# Substitutions in an antibody Fv against Hsp15

The target, whose residues carry no prefix, is heat shock protein Hsp15 from Alphaproteobacteria: MDKWLWQARFFKTRSLAARQVSAGHVRVNATKITKASTQISPGDVLTFPQGNTIRVVKIDALAKRRGPAPEAQTLYIDMTPEAAPQSPRVGPRPTKKDRRDLDAFRED

The starting Fv, with heavy (H:) and light (L:) chains each numbered sequentially, is: VH: QVQLQQSGAEVMKPGASVKISCKGTGYDFLAGFIEWVKQRPGHGLERIGEIMPLLGLTNYNEKFRGKATFTADKSSKTAYMQLSSLTSEDSAVYYCARLDHYEPGDAYWGQGTSVTVSS VL: DVLMTQTPLSLPVSLGDQASISCRSSQSSQEDDGVNFFEWYLQKPGQSPKLLIYKASNRASGVPDRFSGSGSGTDFTLKISRVEAEDLGVYYCFQKLESVDTFGGGTKLEIK

Co-folded model of the target and the binder:
């Protein structure tokens, strides 16, 4: 779990990803999970908070490495709904800036 | 901000089914999980389960598997709970709630729906 | 299943008294990083429940500082330092574990 969230560039470090999972804020499908090492698979839906929104992403592939942002974006489908007013949020694929903003918000 | 408005009171016969609605407003209604909670007279609160309206993902307390069924309508931002094969033990106030508050400091509850099962 | 045992069932008090309510869980609420996903709710007559305490000891928005939560693992306590008339009602503890979120049986705080 934590490794994939880091490889997909939702978090700047693997330890930040692990802390978010351990805080009980991440769901795999409908199940809240707290173990950062929980195994995940393509087709699983991850739900987690980012600022005032809830991110919903479907895992499309497992990663072999933490690659550059374009490679990371191929690992998932962004299903997060657009709510009004909505900005800078866009459809199923977040921009690089959106990820950095979300990561910065999550650093305590 | 999140607000949850529930359907009105229901008086039902044993063996019938009833469907309770929970209409929500707010930024995260579709992606958030809506909890359903039972409160019988003289008893405490009991979690039934939850639904994520966007994708219809559900999680049931095993005690209510087969008794309760969750659905949702994305366009109307409304969650539903159907209770089947009603008995007197299903007479209760039923709440919908958003209890996964990712921001510190609040949880949101509907006003409750009274269901009375009588012959 | 998780069992939540809440004591006492009824707690009669005089206004201005200190009140203490205990909750015990059959499973620990503590996570790998020591966070306890444990909450307290107040339900006043004719109203929906309202959150008082989250993560065992944090007051929810607008909750007076006379309310304090403590505990870890399986044993948790809610204290009210000076009971006021607006504090009367039924108190519930609530443990959030993965897919097993469970309420306690409730404690009625009432005037003796």
């Amino acid at each position: 779990m934590d490794k994939w969230l880091w490889q997909a560039r939702f978090f700047k470090t693997r330890s930040l990803a692990a802390r978010q999972v351990s805080a009980g804020h991440v769901r795999v499908n409908a199940t809240k999970i707290t173990k950062a090492s929980t195994q995940i698979s393509p087709g699983d839906v991850l739900t987690f908070p980012q600022g005032n929104t809830i991110r919903v992403v479907k895992i499309d592939a497992l990663a072999k490495r933490r690659g550059p942002a374009p490679e990371a974006q191929t690992l998932y489908i962004d299903m997060t709904p657009e709510a009004a007013p909505q900005s800078p949020r866009v459809g199923p694929r977040p921009t690089k800036k959106d990820r950095r903003d979300l990561d910065a918000f999550r650093e305590d | 901000q999140v607000q949850l408005q529930q359907s009105g009171a229901e008086v039902m016969k044993p063996g019938a089914s009833v469907k309770i609605s929970c209409k929500g407003t707010g930024y995260d209604f579709l992606a958030g999980f809506i909890e359903w909670v039972k409160q019988r007279p003289g008893h405490g609160l009991e979690r039934i389960g939850e639904i994520m309206p966007l994708l219809g993902l559900t999680n049931y307390n095993e005690k209510f598997r087969g008794k309760a069924t969750f659905t949702a309508d994305k366009s109307s931002k409304t969650a539903y709970m159907q209770l089947s094969s009603l008995t007197s033990e299903d007479s209760a106030v039923y709440y919908c709630a958003r209890l996964d508050h990712y921001e510190p400091g609040d949880a949101y509850w509907g006003q409750g729906t009274s269901v009375t099962v009588s012959s | 299943d998780v069992l939540m045992t809440q004591t006492p069932l009824s707690l009669p008090v005089s206004l201005g008294d200190q009140a203490s309510i205990s909750c015990r869980s059959s499973q620990s609420s503590q996570e790998d990083d020591g966070v306890n996903f444990f909450e307290w709710y107040l339900q006043k007559p004719g109203q929906s429940p309202k959150l008082l305490i989250y993560k065992a000891s944090n007051r929810a928005s607008g909750v007076p500082d006379r309310f304090s939560g403590s505990g870890s693992g399986t044993d948790f306590t809610l204290k009210i330092s000076r009971v006021e008339a607006e504090d009367l009602g039924v108190y519930y503890c609530f443990q959030k574990l993965e897919s097993v979120d469970t309420f306690g049986g409730g404690t009625k705080l009432e005037i003796k």

Every structure and change in binding described here is a computational prediction, not an observation.

## Near Pro81, Met79 and His25

H:Leu30 in CDR-H1 grazes Pro81, H:Arg98 in CDR-H3 grazes Ile54, and L:Lys55 in CDR-L2 grazes His25. Would you expect H:p.Leu30Tyr, H:p.Arg98Thr and L:p.Lys55Arg together to help the binder engage the target?

No, they should hinder engagement severely, and the starting design remains the incumbent, the best so far. The mutant cannot be placed reliably on the target, and the faint original contacts do not explain why.

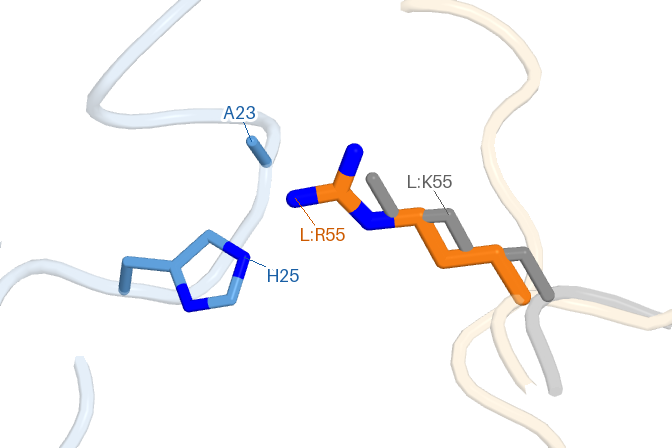
L:p.Lys55Arg near Ala23 and His25, with the old side chain gray, the new one orange and target residues blue. Each close-up shows one of several predicted models, with close polar atoms joined by dashes; some don't hold up in repeat predictions, and the text doesn't count them.

H:Leu55 in CDR-H2 rests against Val45 and Met79. If H:p.Leu55Phe went into the binder, would the complex be more or less stable?

Much less stable, by prediction, with no dependable binding arrangement. Both side chains are hydrophobic, so shape is the likely problem: a broad, rigid ring may not fit where branched leucine does.

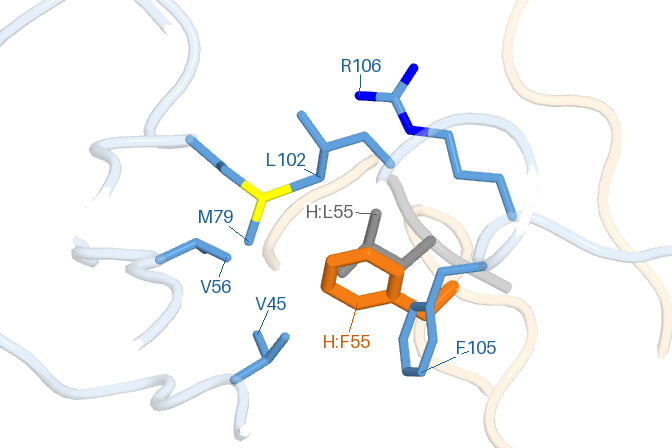
H:p.Leu55Phe with Val45, Val56 and Met79 among the target residues shown.

## The basic residues Arg27 and Lys32

L:Lys96 in CDR-L3 holds its positive charge close to that of Lys32. How would you characterise the effect of L:p.Lys96Ser on binding?

Favourable: predicted binding improves, and this mutant becomes the incumbent. Serine only brushes Lys32, while the binder shifts and L:Phe37 gains contact with Thr34. Relief of charge repulsion is the probable benefit.

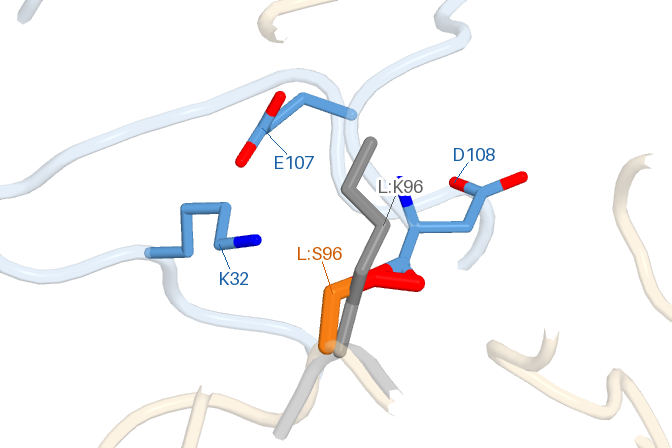
L:p.Lys96Ser with Lys32, Glu107 and Asp108, the old binder superimposed on the new pose.

H:Glu50 in CDR-H2 forms a salt bridge with Arg27. Does H:p.Glu50Asp strengthen the binder's hold?

No, modelled binding gets weaker, so glutamate stays. Aspartate keeps the bridge, but the binder repositions: H:Phe33 meets Thr47, H:Glu35 pairs with Arg27, and H:Asn59 hydrogen-bonds to the Ala30 backbone. These gains do not explain the decline; perhaps the shorter acid reaches Arg27 only at a cost to the overall fit.

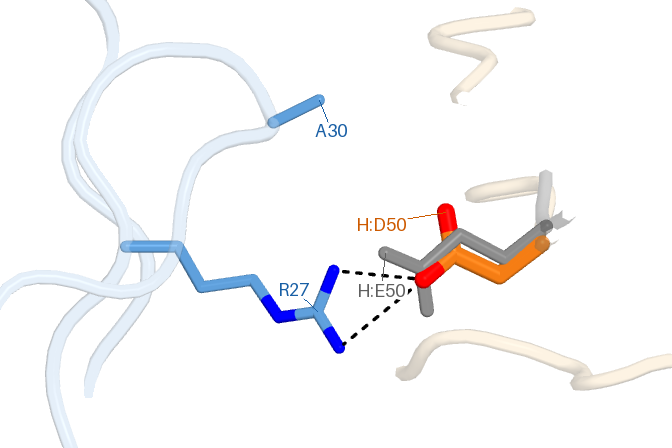
H:p.Glu50Asp beside Arg27 and Ala30.

H:Asp28 in CDR-H1 lies against Ile54, H:Asp100 in CDR-H3 pairs with Arg27, and L:Asp101 in CDR-L3 has no persistent partner in the incumbent. With H:p.Asp28Pro, H:p.Asp100Glu and L:p.Asp101Tyr, does the mutant bind more tightly or more loosely?

More tightly, the prediction says, and all three are carried forward. Proline keeps the Ile54 contact, glutamate keeps the salt bridge, and tyrosine hydrogen-bonds to Arg27. The binder shifts, bringing H:Asn59 into a hydrogen bond with the Ala30 backbone. Nonpolar proline plausibly suits isoleucine better than an acid does, but no substitution can be credited individually.

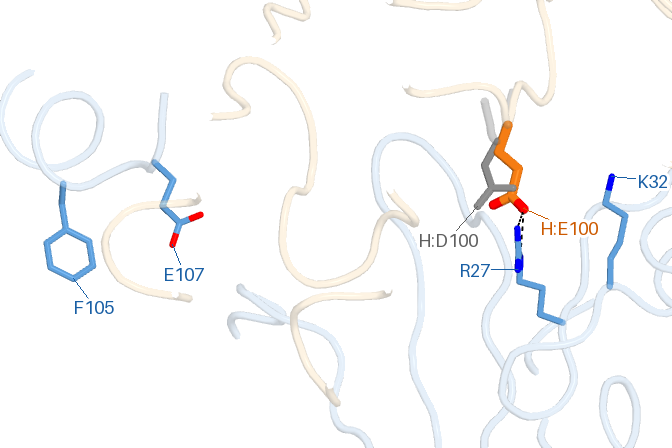
H:p.Asp100Glu with Arg27, Lys32, Phe105 and Glu107.

H:Met52 in CDR-H2 touches Val56, while H:Glu100 and L:Tyr101 both bond with Arg27. Should H:p.Met52Leu, H:p.Glu100Thr and L:p.Tyr101Glu help engagement?

No, they are expected to hinder it greatly, and no credible complex emerges. Threonine cannot form the salt bridge, and an acid on the other chain may be no replacement. Changed packing at Val56 could also contribute.

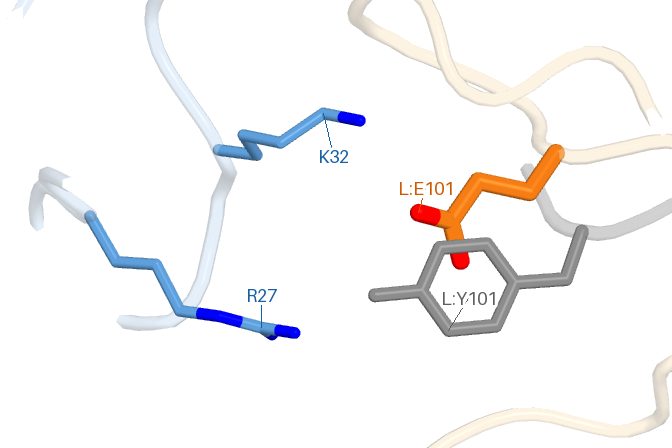
L:p.Tyr101Glu near Arg27 and Lys32.

## From Ser22 to His25

L:Val35 in CDR-L1 skims Ser22 and Ala23 at the end of a target helix. Would L:p.Val35Ile make the complex more or less stable?

About equally stable in the model, so the incumbent stands. Isoleucine skims the same residues, and L:Tyr101 picks up contact with Lys32. An extra carbon probably buries little at so marginal a position.

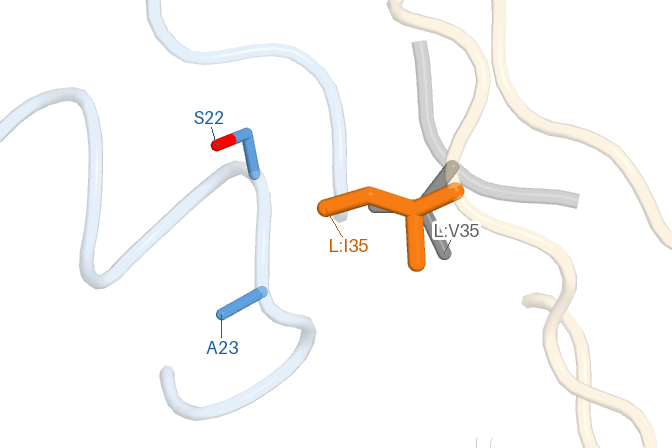
L:p.Val35Ile beside Ser22 and Ala23.

H:His101 in CDR-H3 makes only glancing contact with His25. What is the effect of H:p.His101Met on binding?

Neutral: computed binding is essentially unaltered, and the substitution is set aside. Methionine lightly touches Ala23 and His25, and L:Lys55 gains a hydrogen bond to His25. Neither side chain at this position seems to contribute much.

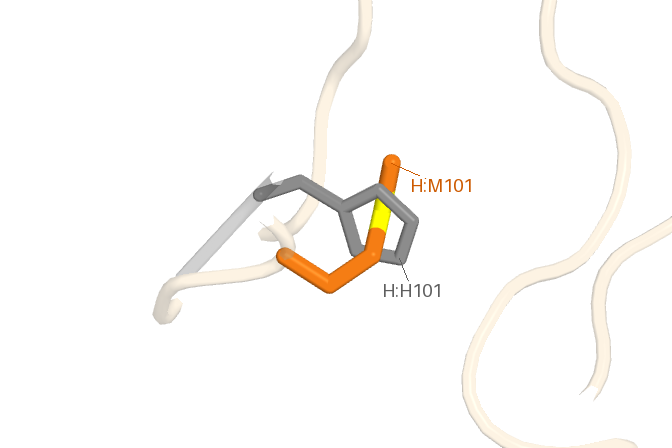
H:p.His101Met, with no target residue close enough to be drawn.

## CDR-H2 and the light-chain loops

In CDR-H2, H:Leu54 covers Val56 and Pro81, H:Leu55 meets Val45 and Met79, and H:Leu57 leans on Asn29. Do H:p.Leu54Gln, H:p.Leu55Phe and H:p.Leu57Asp strengthen the hold?

No, predicted binding gets far weaker, without a trustworthy pose. H:p.Leu55Phe did this alone in the starting design and may suffice here. Putting polar groups on a hydrophobic loop could add to the damage, but their effect cannot be separated.

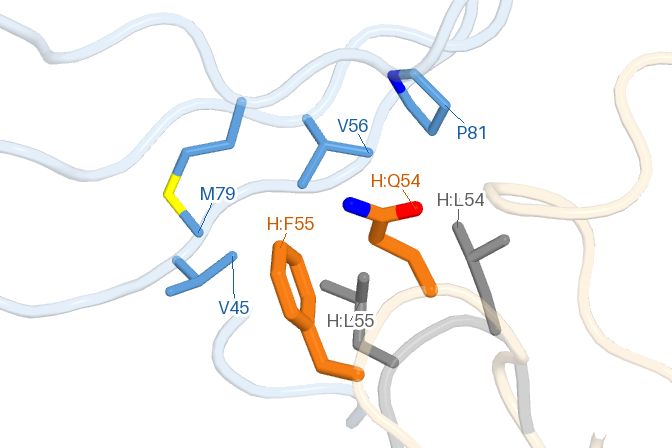
H:p.Leu55Phe and H:p.Leu54Gln with Val45, Val56, Met79 and Pro81.

H:Leu54 sits on Val56 and Pro81; in CDR-L3, L:Leu97 brushes Thr34 and L:Ser99 hydrogen-bonds to the Lys32 backbone. Does a mutant with H:p.Leu54Phe, L:p.Leu97Glu and L:p.Ser99Phe bind more tightly or more loosely than the incumbent?

Far more loosely, as modelled. H:Phe54 keeps Pro81 but trades Val56 for Met79, and neither new light-chain residue holds a contact. H:Lys77 pairs with Glu82 and L:Asp33 reaches Ser22, without compensating. The lost Val56 packing and backbone hydrogen bond are both plausible causes.

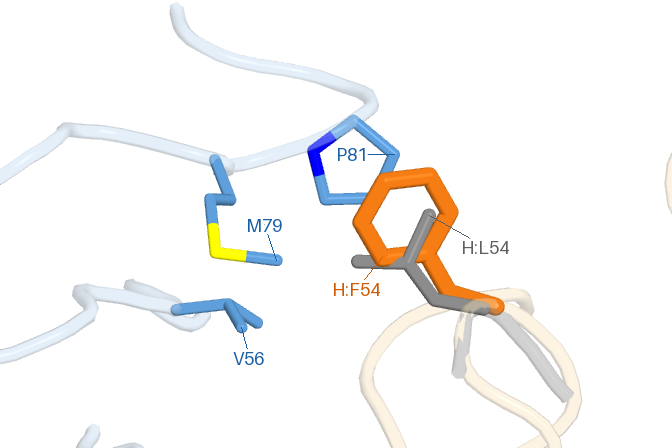
H:p.Leu54Phe with Val56, Met79 and Pro81.

H:Leu57 leans on Asn29 in a target loop. Would you expect H:p.Leu57Met to help engagement?

No, predicted engagement seems unaffected, and the incumbent is kept. Flexible methionine touches Ala30 as well as Asn29, but H:Leu55 loses Val45. The gain and loss may cancel.

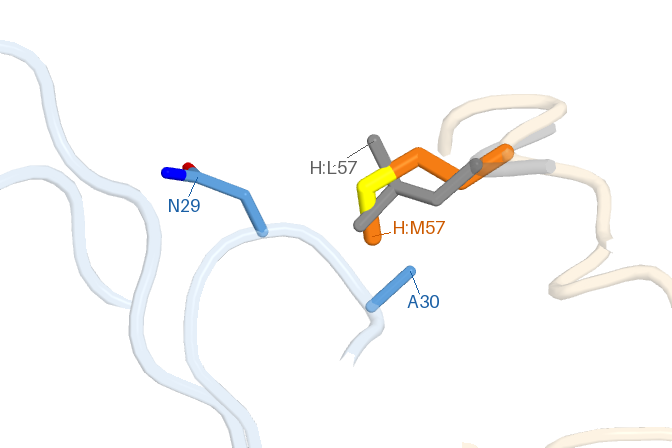
H:p.Leu57Met beside Asn29 and Ala30.

H:Leu57 contacts Asn29, H:His101 grazes His25, and L:Glu31 in CDR-L1 grazes Thr34 and Lys35. If H:p.Leu57Met, H:p.His101Met and L:p.Glu31Asn went in together, would the complex be more or less stable?

More stable, by prediction, and this mutant becomes the incumbent. L:Asn31 hydrogen-bonds to both the side chain and backbone of Ser22 and lies against Thr34, while L:Asp33 gains contact with Ser22. H:Met57 spans Asn29 and Ala30, and H:Met101 makes a backbone hydrogen bond to His25.

Each methionine was neutral alone, which points towards asparagine, whose amide can both donate and accept hydrogen bonds. It is not tested alone, however, so the benefit may need the combination.

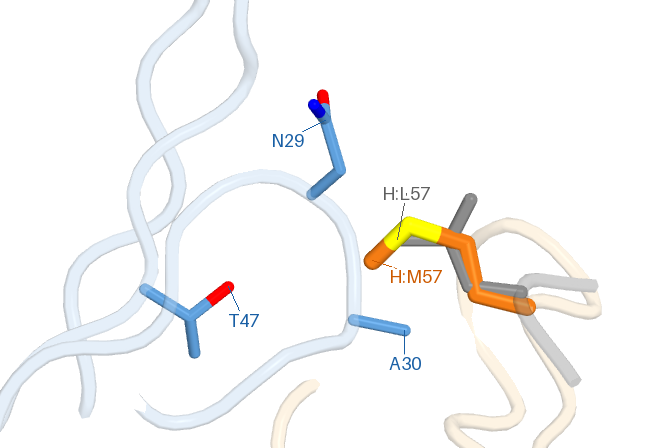
H:p.Leu57Met with Asn29, Ala30 and Thr47.

## Around Ile54, Ala30 and Ser22

H:Tyr102 in CDR-H3 lies against His25 and Pro49. In CDR-L1, L:Val35 skims Ser22 and L:Phe38 has no lasting target contact. How do H:p.Tyr102Trp, L:p.Val35Ile and L:p.Phe38Leu affect binding?

The effect is neutral: expected binding is about the same, and none is adopted. Tryptophan keeps both partners and adds Ile54, isoleucine sits more firmly on Ser22, and leucine stays out of contact. There seems to be room for a larger ring, with no net reward in this combination.

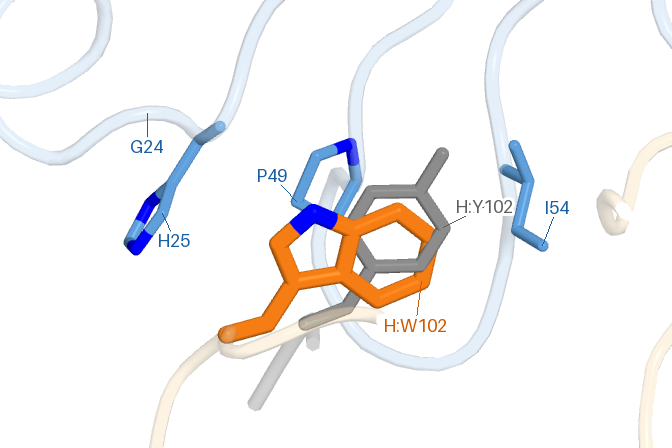
H:p.Tyr102Trp with Gly24, His25, Pro49 and Ile54.

In CDR-H1, H:Ala31 nestles against Ile54 and Pro81 and H:Phe33 covers Arg27 and Ala30; L:Val35 skims Ser22. Do H:p.Ala31Leu, H:p.Phe33Leu and L:p.Val35Ile strengthen the hold?

No, computed binding gets much weaker. H:Leu31 keeps its partners and L:Ile35 presses on Ser22, but H:Leu33 loses Ala30. H:Met52 gains Thr47 and H:Tyr102 gains Ile54, whereas H:Pro28 leaves Ile54, H:Leu55 leaves Met79, and H:Asn59 loses its bond to Ala30.

The isoleucine was tolerated earlier, so suspicion falls on the heavy chain. Extra bulk at H:31, loss of the ring at H:33, or both may unsettle neighbouring contacts.

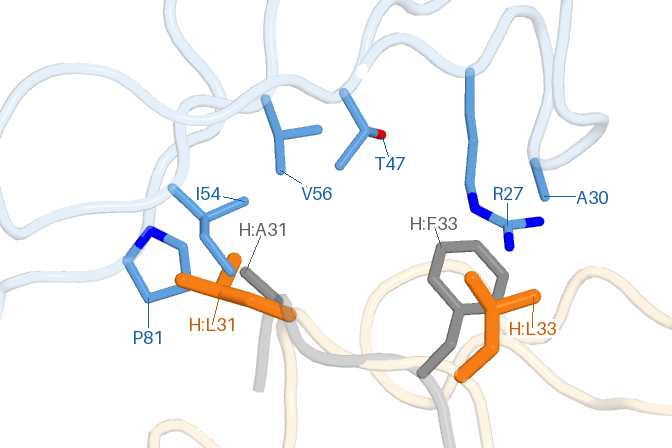
H:p.Ala31Leu and H:p.Phe33Leu with Arg27, Ala30, Thr47, Ile54, Val56 and Pro81.

In CDR-L1, L:Asn31 and L:Asp33 hydrogen-bond to Ser22, the former also touching Thr34, and L:Phe37 spans Ala23, Gly24 and Thr34. With L:p.Asn31Lys, L:p.Asp33Asn and L:p.Phe37Tyr, is binding tighter or looser?

Much looser, according to the prediction. Lysine leaves Ser22 and bonds to Thr34, asparagine bonds to the Ser22 backbone, and tyrosine bonds to the backbone of Ser22 and Ala23 but loses Gly24 and Thr34. L:Tyr101 bonds to Lys32 and H:Tyr102 gains Ile54, yet H:Tyr102 and H:Met101 lose their hold on His25, and L:Lys55 its bond to Ala23. The new hydrogen bonds apparently cannot repay the disruption along this stretch.

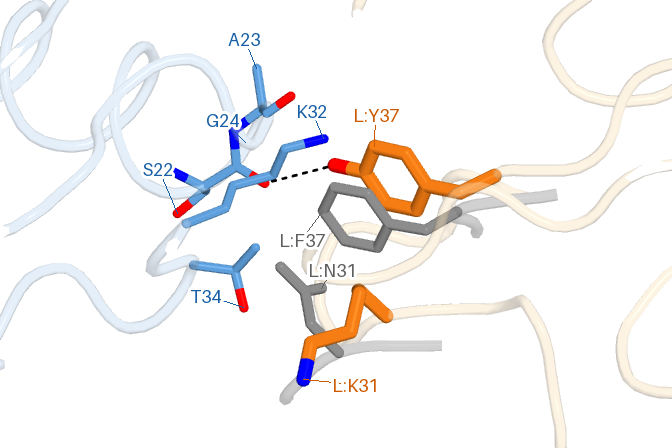
L:p.Phe37Tyr and L:p.Asn31Lys with Ser22, Ala23, Gly24, Lys32 and Thr34.

H:Asn59 in CDR-H2 hydrogen-bonds to the Ala30 backbone, L:Val35 skims Ser22, and L:Tyr101 rests on Lys32. Would you expect H:p.Asn59Phe, L:p.Val35Thr and L:p.Tyr101Asp to help engagement?

No, they should hinder it. Aspartate forms a salt bridge with Lys32 and H:Tyr102 gains Ile54, but phenylalanine and threonine make no stable contact. An exposed ion pair may be worth less than the backbone hydrogen bond and aromatic packing given up.

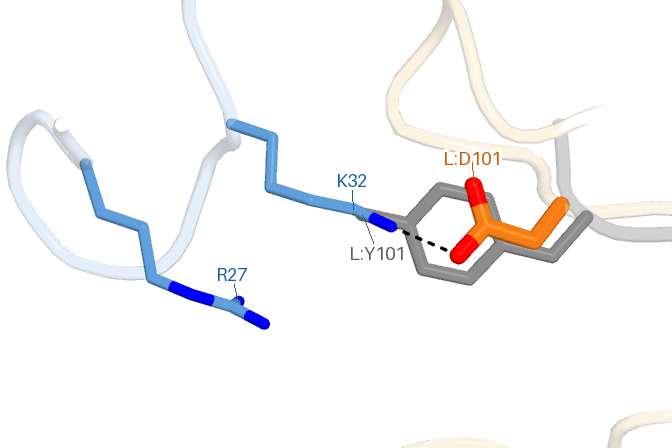
L:p.Tyr101Asp near Arg27 and Lys32.

H:Arg98 in CDR-H3 only just reaches Ile54. Would H:p.Arg98His leave the complex more or less stable?

About equally stable in the model, so arginine stays. Histidine makes no regular contact with the target, suggesting that the light touch on Ile54 matters little.

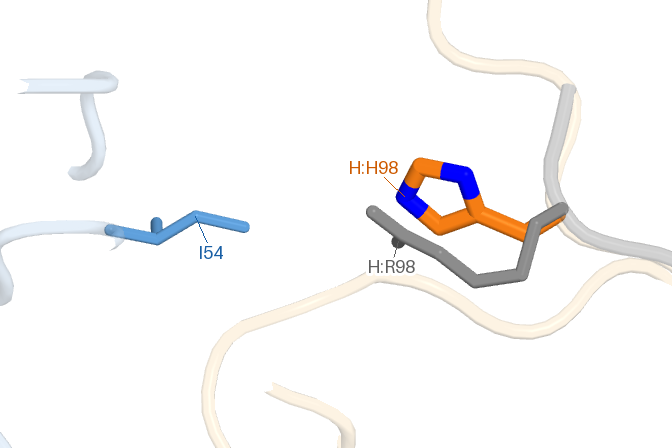
H:p.Arg98His near Ile54.

H:Pro28 lies on Thr53 and Ile54, H:Phe33 covers Arg27 and Ala30, and L:Asp33 touches and hydrogen-bonds to Ser22. How would you characterise H:p.Pro28Met, H:p.Phe33Glu and L:p.Asp33Thr together?

Strongly unfavourable: predicted binding suffers badly. Methionine keeps only Ile54, glutamate adds a salt bridge to Arg27 but loses Ala30, and threonine touches Ser22 without the hydrogen bond. H:Tyr27 gains Thr53 and Ala83, while H:Tyr102 trades His25 for Ile54. Arg27 already has acidic partners, so a covering ring may serve it better than another charge, though the other substitutions could share the blame.

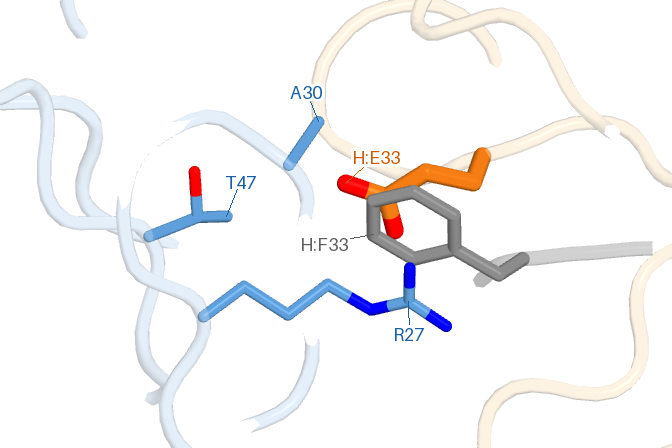
H:p.Phe33Glu with Arg27, Ala30 and Thr47.

## The interface as a whole

The best design carries L:p.Lys96Ser, H:p.Asp28Pro, H:p.Asp100Glu, L:p.Asp101Tyr, H:p.Leu57Met, H:p.His101Met and L:p.Glu31Asn. It is predicted to bind far better than the start, with a confidently modelled interface.

Its sequence is: VH: QVQLQQSGAEVMKPGASVKISCKGTGYPFLAGFIEWVKQRPGHGLERIGEIMPLLGMTNYNEKFRGKATFTADKSSKTAYMQLSSLTSEDSAVYYCARLEMYEPGDAYWGQGTSVTVSS VL: DVLMTQTPLSLPVSLGDQASISCRSSQSSQNDDGVNFFEWYLQKPGQSPKLLIYKASNRASGVPDRFSGSGSGTDFTLKISRVEAEDLGVYYCFQSLESVYTFGGGTKLEIK

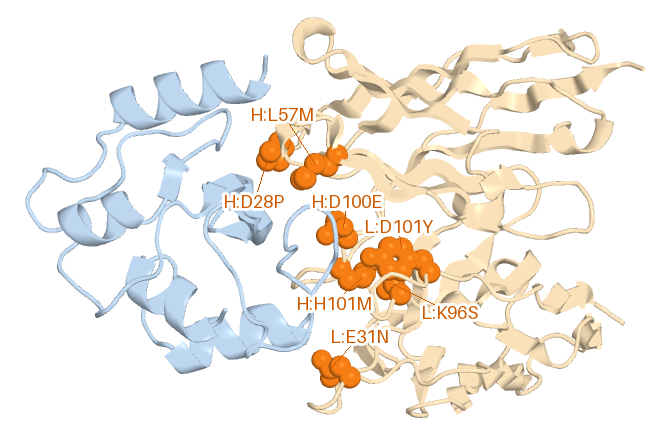
The final complex, with the target pale blue, the binder pale orange and side chains that differ from the start as orange spheres.

The predictions favour nonpolar side chains of modest size against the target's Val45, Ile54, Val56, Met79 and Pro81, supplied here by H:Pro28, H:Leu30, H:Ala31, H:Met52, H:Leu54 and H:Leu55. Arg27 is best served by glutamates at H:35, H:50 and H:100, with the H:Phe33 ring alongside. Beside Lys32 they favour a small neutral residue, L:Ser96, which hydrogen-bonds to it in the final model, accompanied by L:Tyr101.

They also favour short polar partners for Ser22 (L:Asn31 and L:Asp33) and the Ala30 backbone (H:Asn59), with aromatic rings over Ala23, Gly24 and Thr34 (L:Phe37) and over His25 and Pro49 (H:Tyr102). Positions L:35, H:57, H:98 and H:101 each tolerate a single substitution.

The clearest things to avoid, on these predictions, are lysine at L:96, phenylalanine at H:55 and a shortened acid at H:50. The combined mutants further caution against removing the H:33 ring or trading established packing and hydrogen bonds for an extra salt bridge.